The target is an NTP pyrophosphohydrolase from Actinomycetes, possibly a single domain of it: MDPADEVLDVVDRDDRVVGRAPRGEVYRRGLLHRCVFVLARDAEGRVFVHRRTASKLVFPSHYDMFVGGVLGAGEEYADAALREAGEELGVSGLPAPRPLFKFLYEGPGGGWWSYVHEVRCTLPVAPQASEVDWHTWLPQEELDRRVAGGDWAWVPDGLEAYRRLRAFREGGALPGGGPLPGDGARGGTQPAPGS

We start from this 81-residue minibinder: MTPEEFFQLFREMNAEFAATEARINRLAEEKGSTEDPEVDERRRELVRAMNAFYDFQFDVVFADPEIKEHNLPDVKDALGR

Folding the sequences together gives this model.
Amino acid sequence: MDPADEVLDVVDRDDRVVGRAPRGEVYRRGLLHRCVFVLARDAEGRVFVHRRTASKLVFPSHYDMFVGGVLGAGEEYADAALREAGEELGVSGLPAPRPLFKFLYEGPGGGWWSYVHEVRCTLPVAPQASEVDWHTWLPQEELDRRVAGGDWAWVPDGLEAYRRLRAFREGGALPGGGPLPGDGARGGTQPAPGS
Amino acid sequence: MTPEEFFQLFREMNAEFAATEARINRLAEEKGSTEDPEVDERRRELVRAMNAFYDFQFDVVFADPEIKEHNLPDVKDALGR
Repeated sequence: MDPADEVLDVVDRDDRVVGRAPRGEVYRRGLLHRCVFVLARDAEGRVFVHRRTASKLVFPSHYDMFVGGVLGAGEEYADAALREAGEELGVSGLPAPRPLFKFLYEGPGGGWWSYVHEVRCTLPVAPQASEVDWHTWLPQEELDRRVAGGDWAWVPDGLEAYRRLRAFREGGALPGGGPLPGDGARGGTQPAPGS
Repeated sequence: MTPEEFFQLFREMNAEFAATEARINRLAEEKGSTEDPEVDERRRELVRAMNAFYDFQFDVVFADPEIKEHNLPDVKDALGR
């Protein structure tokens, strides 16, 4: 009923569950918890991008290239990714989102483990108009231009997750699942000689 | 500053950002181009101002326990999650 009463798993800095608390307490105490981020792609590889309504208290009119949310107590990342993607895109019958990497996000609102996923969505989307005032399937190159261009205001945790995703993809993840963000964190490139 | 006064300031700033965006959109119409250099510069200025204000919001709102407690129903909304 009240979102603040939803019980979440509380985790440590190694993403181990160490307790449970109501969501309101998690935010009040700055306790670490878990979130999923899902980047949805259509059949042409375009990315679902949406803008928060102007009536939102925080980050009104900001863009986000992810759908997602917090995990409930006892929920697994894969189940939360499917649930949140279905809810936020307004569809049912999505394939299981593909896990890519996770990282610990730390910002002014607290910290949470963020597991980044990707999902193919060929279904017609219907995000809630009370939450989203604009959405599109945006070509990858245009998304990158808007992220770099500074003329769109992005939700900060989504922007951080996206920049890490681009680095992960460009750095080439190691086969066999290095820890997040193992090879991606190290980049794999060296500065040019003489720099 | 009380929580109510802080949130009134917040609503006023959001309204100013919306009004500024509307003025920029009218400038683009007058110029006949969304790629006009002046239009682009004003949009970047607006985004920089919005980012600075929301960084300030997080510094104050989530550092002050009384303001944070008052805003709990909207915190899920703020984080986009």

The binder meets its site with three helices. Helix 1 lies against the target's Leu57 and Pro60. Helix 2 runs across the target's loops around Asp151, Phe59 and Pro108, and helix 3 reaches the target's Tyr27, Arg28 and Lys56. All the structures and binding effects here are computed, not measured. Each variant is built on the best design so far, the incumbent, and compared with it.

We begin with Val47Tyr, in helix 2, where the valine rests against the target's Gly150, Asp151, Trp152 and Ala153. Modelled in the complex, the change appears to impair binding severely. The tyrosine cannot be placed reliably, so we have no new contacts to read. A large ring probably overfills a space that suits valine.

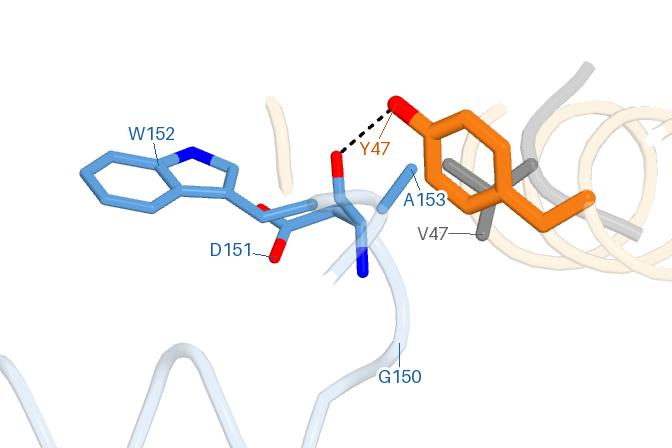
The binder's Val47Tyr change, with the old side chain in gray, the new one in orange, and target residues Gly150 to Ala153 in blue. Dashes in these pictures mark polar contacts in a single prediction; the text goes by what most predictions agree on, which may be fewer bonds.

Further along that helix, Phe58His replaces a ring that touches the target's Val58, Phe59, Pro108 and Gly109. This variant is predicted to be a weaker binder. Its pose is also uncertain, but the more polar histidine is plausibly a poor match for this nonpolar patch.

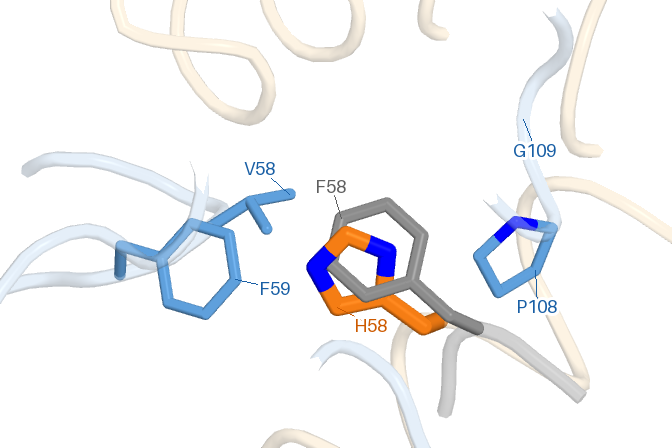
Phe58His beside the target's Val58, Phe59, Pro108 and Gly109.

Asp40Leu changes a helix 2 residue that has no stable contact with the target. Our model suggests that it greatly enhances recognition, and it becomes the incumbent. The leucine lies against the target's Asp151, while the binder's Arg44 trades contact with target Gly150 for a hydrogen bond to the backbone of Gly149. The likely benefit is added packing, together with removal of a negative charge near another aspartate.

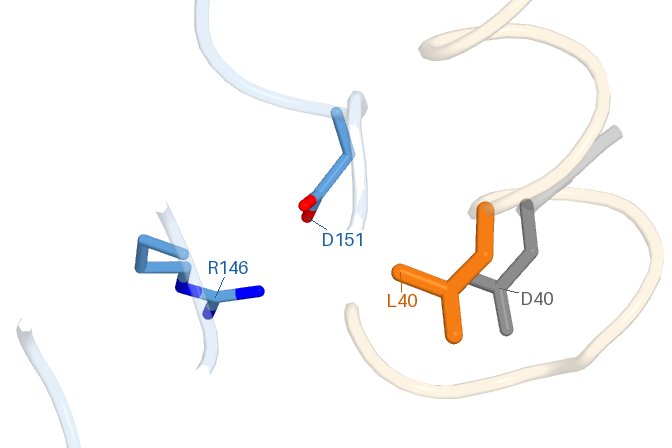
Asp40Leu with the target's Arg146 and Asp151.

Next is Phe10Val + Lys76Met. In helix 1, Phe10 touches the target's Leu57 and Pro60; in helix 3, Lys76 touches the target's Arg23 and Tyr27. The modelled pair appears to strengthen binding greatly, so both changes are carried forward. Val10 keeps only Leu57, and the binder's Asn14 now meets Pro60 and hydrogen-bonds to the Leu57 backbone. Met76 keeps the lysine's partners, adds the target's Pro3 and Ala4, and makes a backbone hydrogen bond to Arg23. An uncharged, flexible chain may fit that pocket better, though we cannot divide the credit.

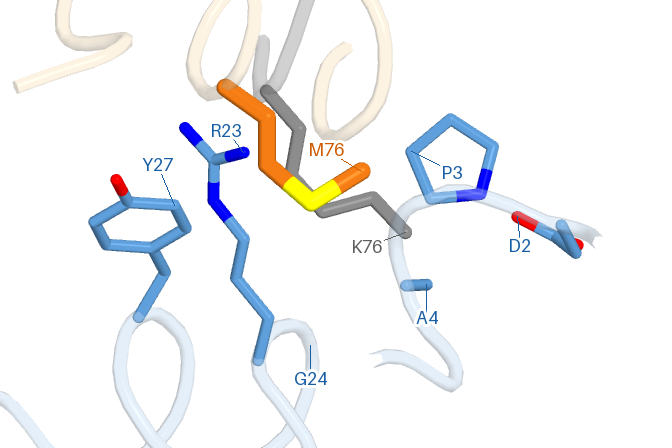
Lys76Met among the target's Pro3, Ala4, Arg23 and Tyr27.

Lys68Gly + Met76Gln alters that methionine and a helix 3 lysine, which lies along the target's Arg28 and hydrogen-bonds to its backbone. The variant is predicted to bind more weakly. Gly68 makes no lasting contact, and Gln76 retains only the target's Tyr27. Either loss could matter, and glycine may also loosen the helix.

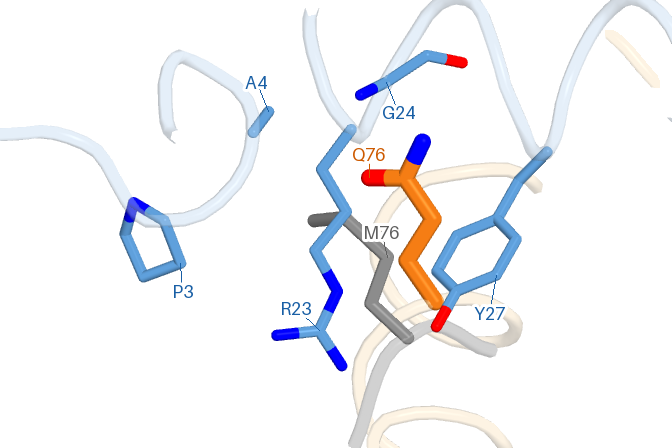
Met76Gln with the target's Pro3, Ala4, Arg23 and Tyr27.

Leu72Ala shortens a helix 3 side chain that only grazes the target's Gly24, Tyr27 and Arg28. Our model suggests that this hinders recognition. Alanine has no consistent contact there, so the leucine may be filling useful space or supporting its neighbours despite its light touch.

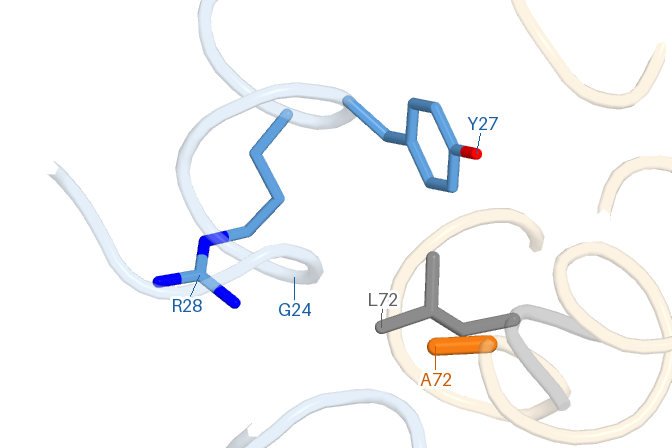
Leu72Ala opposite the target's Gly24, Tyr27 and Arg28.

Asp74Glu lengthens an acidic residue of helix 3 that sits against the target's Leu57. When modelled, it appears to leave binding essentially unaffected, and the incumbent stays. Glutamate keeps both the charge and the contact, which is presumably why the extra length matters little.

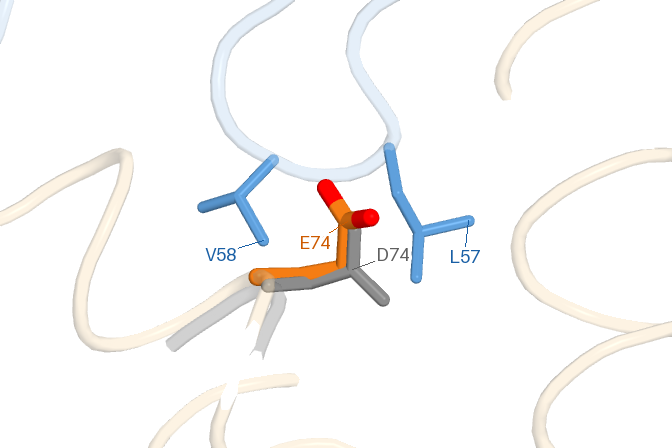
Asp74Glu near the target's Leu57 and Val58.

Now consider Phe62Leu + Met76Val. Phe62, in helix 2, touches the target's Gly109, and Met76 occupies the pocket formed by the target's Pro3, Ala4, Arg23 and Tyr27. In the computed complex, this is seemingly a weaker binder. Leu62 has no steady partner, and Val76 loses Ala4 while keeping the backbone hydrogen bond. Shorter reach at either position could be responsible.

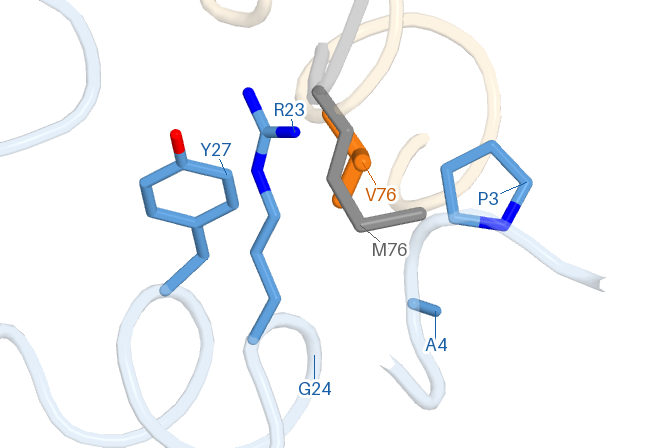
Met76Val with the target's Pro3, Ala4, Arg23 and Tyr27.

Glu35Thr + Met50Trp changes a loop residue that forms a salt bridge with the target's Arg146, and a helix 2 residue touching the target's Ala153. Our model suggests that recognition is about the same, so neither is kept. The salt bridge disappears, while the tryptophan spreads over the target's Ser61, His62 and Ala153. The effects may cancel, or both may be small.

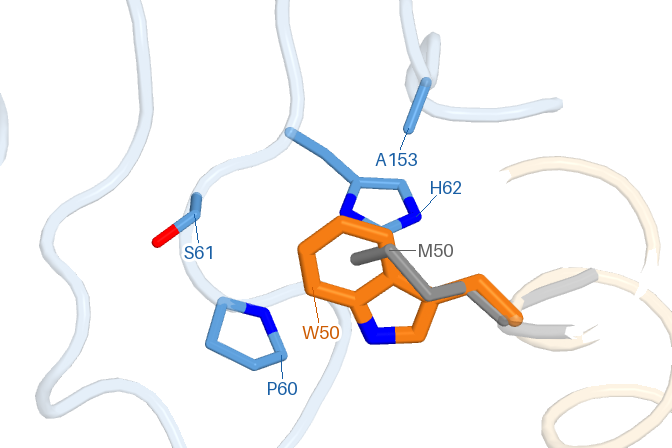
Met50Trp beside the target's Pro60, Ser61, His62 and Ala153.

At the binder's C-terminus, Arg81Met replaces a residue that touches the target's Phe37 and forms salt bridges with its Asp64 and Asp157. Modelled binding appears essentially unchanged, and we keep arginine. Methionine retains Phe37 and lies along the target's Phe66 to Gly69, so new packing may make up for the lost charge pairs.

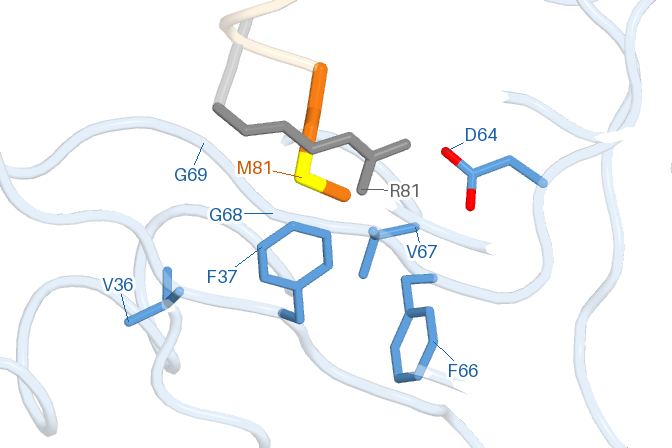
Arg81Met, with the old binder laid onto the new pose, near the target's Phe37, Asp64 and Phe66 to Gly69.

In Arg11Glu + Arg44Lys, the helix 1 arginine only brushes the target's Leu57, while the helix 2 arginine touches the target's Asp151 and hydrogen-bonds to its Gly149 backbone. The modelled variant is seemingly no different as a binder, and the incumbent stands. Glu11 stays peripheral, and Lys44 keeps Asp151 but loses the hydrogen bond, which suggests that this bond is dispensable.

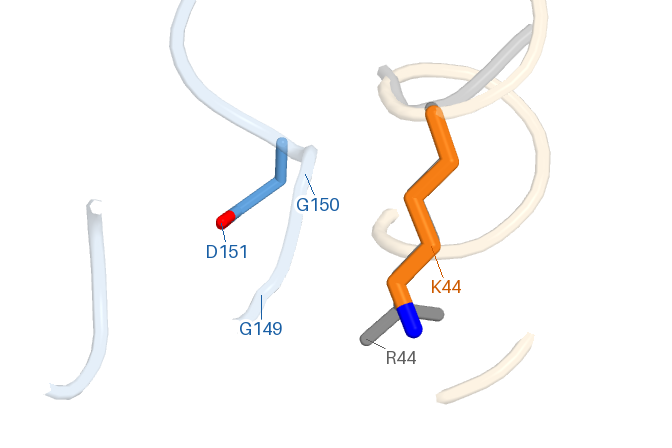
Arg44Lys with the target's Gly149, Gly150 and Asp151.

Arg81Gln returns us to the terminal arginine and its target partners Phe37, Asp64 and Asp157. Our model suggests no real effect on recognition, so arginine again remains. Glutamine merely skims the surface, with neither arginine's salt bridges nor the packing seen with methionine. The simpler reading of both variants is that this side chain contributes little.

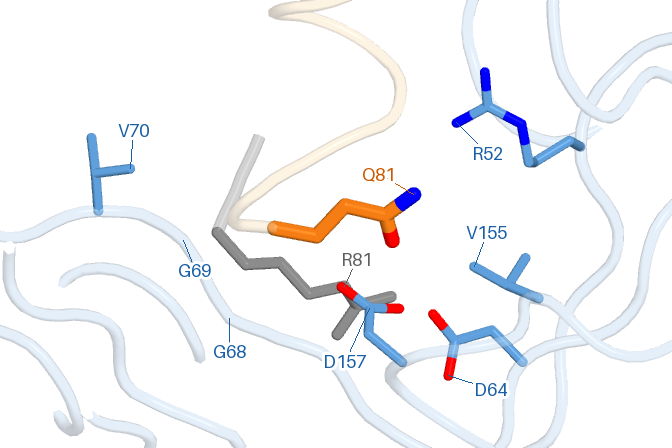
Arg81Gln near the target's Arg52, Asp64, Gly68 to Val70 and Asp157.

Lys68Phe + Met76Pro changes the helix 3 residues that meet the target's Arg28 and its pocket beside Arg23. Modelled together, they appear to impair binding severely. Phe68 touches the target's Tyr27 and Arg28, and Pro76 still contacts the pocket, but both positions lose their hydrogen bonds. The binder's Asp77 also loses its salt bridge to target Arg52 and its packing against Lys56. Proline may distort the helix, although the phenylalanine could share the blame.

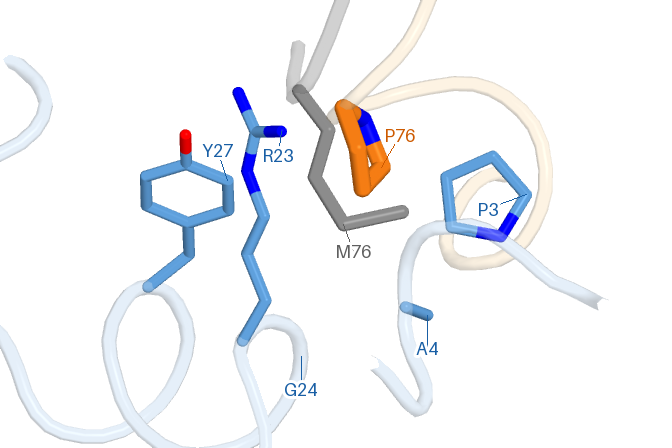
Met76Pro among the target's Pro3, Ala4, Arg23, Gly24 and Tyr27.

With Lys68Leu, we change only the lysine that lies along the target's Arg28 and bonds to its backbone. This variant is predicted to be a stronger binder and becomes the incumbent. Leucine keeps the Arg28 contact without the hydrogen bond. Nearby, the binder's Leu72 settles against target Tyr27, and the binder's Asp77 gains a backbone hydrogen bond to target Arg52. Leucine probably helps by covering the nonpolar stem of Arg28 without bringing a positive charge close to it.

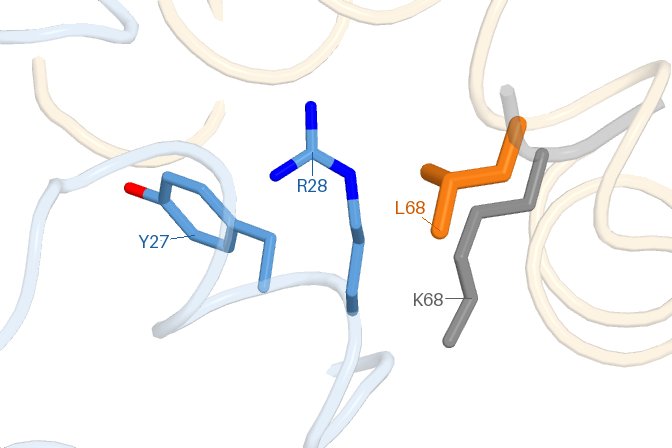
Lys68Leu beside the target's Tyr27 and Arg28.

Gln57Phe + Met76Pro changes a helix 2 glutamine in faint contact with the target's Leu57 and Val58, along with the methionine in the pocket. Our model suggests that the pair hinders recognition. Phe57 makes fuller contact with target Val58, but Pro76 loses the target's Pro3 and Ala4 and the hydrogen bond to Arg23. Those losses probably outweigh anything the ring adds.

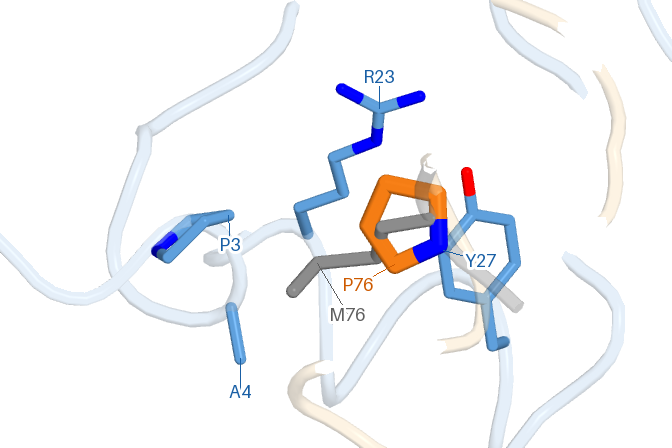
Met76Pro with the target's Pro3, Ala4, Arg23 and Tyr27.

Gly80Glu adds a side chain at the end of helix 3, where glycine only lightly touches the target's Arg23, Tyr27 and Gly68 to Val70. Predicted binding is about the same, so the change is not kept. Glutamate hydrogen-bonds to the target's Tyr27 and His33, lies against its His33, Cys35, Val70 and Trp112, and makes a backbone hydrogen bond to its Asp157. These added contacts do not explain the outcome, though the cost of burying a charge may offset them.

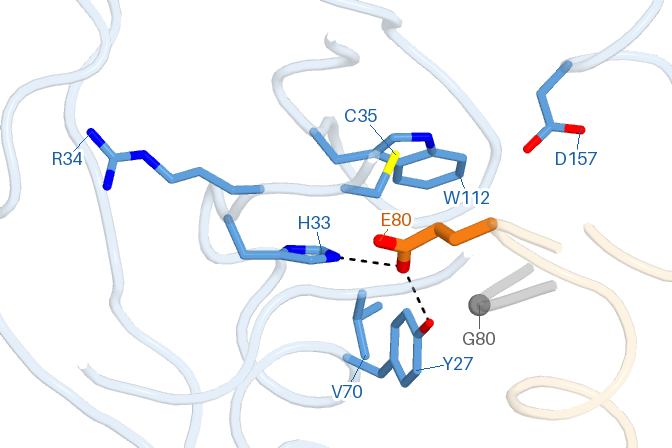
Gly80Glu among the target's Tyr27, His33, Cys35, Val70, Trp112 and Asp157.

Arg43Lys + Met76Pro changes a helix 2 arginine that leans on the target's Asp151, together with the pocket methionine. In the model, binding appears much weaker, and the incumbent is unchanged. Lys43 preserves its contact, whereas Pro76 touches only the target's Arg23 and Tyr27, without the hydrogen bond, and the binder's Asp77 loses its salt bridge to target Arg52. Proline is the likelier cause, though it is not tested alone.

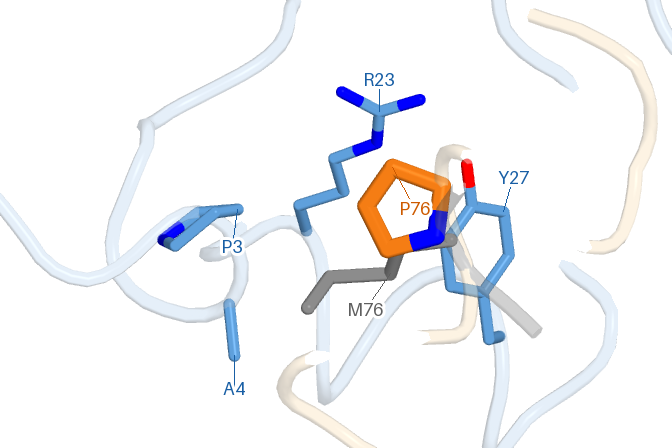
Met76Pro beside the target's Pro3, Ala4, Arg23 and Tyr27.

The best design overall carries Phe10Val + Asp40Leu + Lys68Leu + Lys76Met. It has a confidently modelled interface and is predicted to bind far better than the start. Here is its sequence: MTPEEFFQLVREMNAEFAATEARINRLAEEKGSTEDPEVLERRRELVRAMNAFYDFQFDVVFADPEILEHNLPDVMDALGR

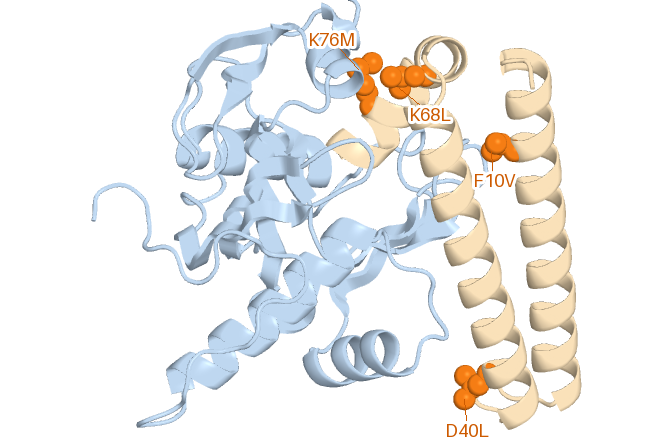
The whole final complex, with the target in pale blue, the binder in pale orange, and side chains that differ from the start as orange spheres.

So what does this target want? The predictions favor nonpolar side chains of the right size. On helix 2, that means leucine at 40 beside the target's Asp151, a compact valine at 47, and phenylalanine at 58 against the target's Val58, Phe59 and Pro108. On helix 3, they favor leucines at 68 and 72 over the target's Arg28 and Tyr27, and methionine at 76 reaching the target's Pro3 and Ala4, although the evidence at 76 comes entirely from paired changes. The binder's positions 74, 80 and 81 tolerate the changes tried, with no predicted gain. The things to avoid appear to be a bulky ring at 47, a polar ring at 58, a shortened side chain at 72, like charges at 40 and 68 facing the target's Asp151 and Arg28, and proline at 76.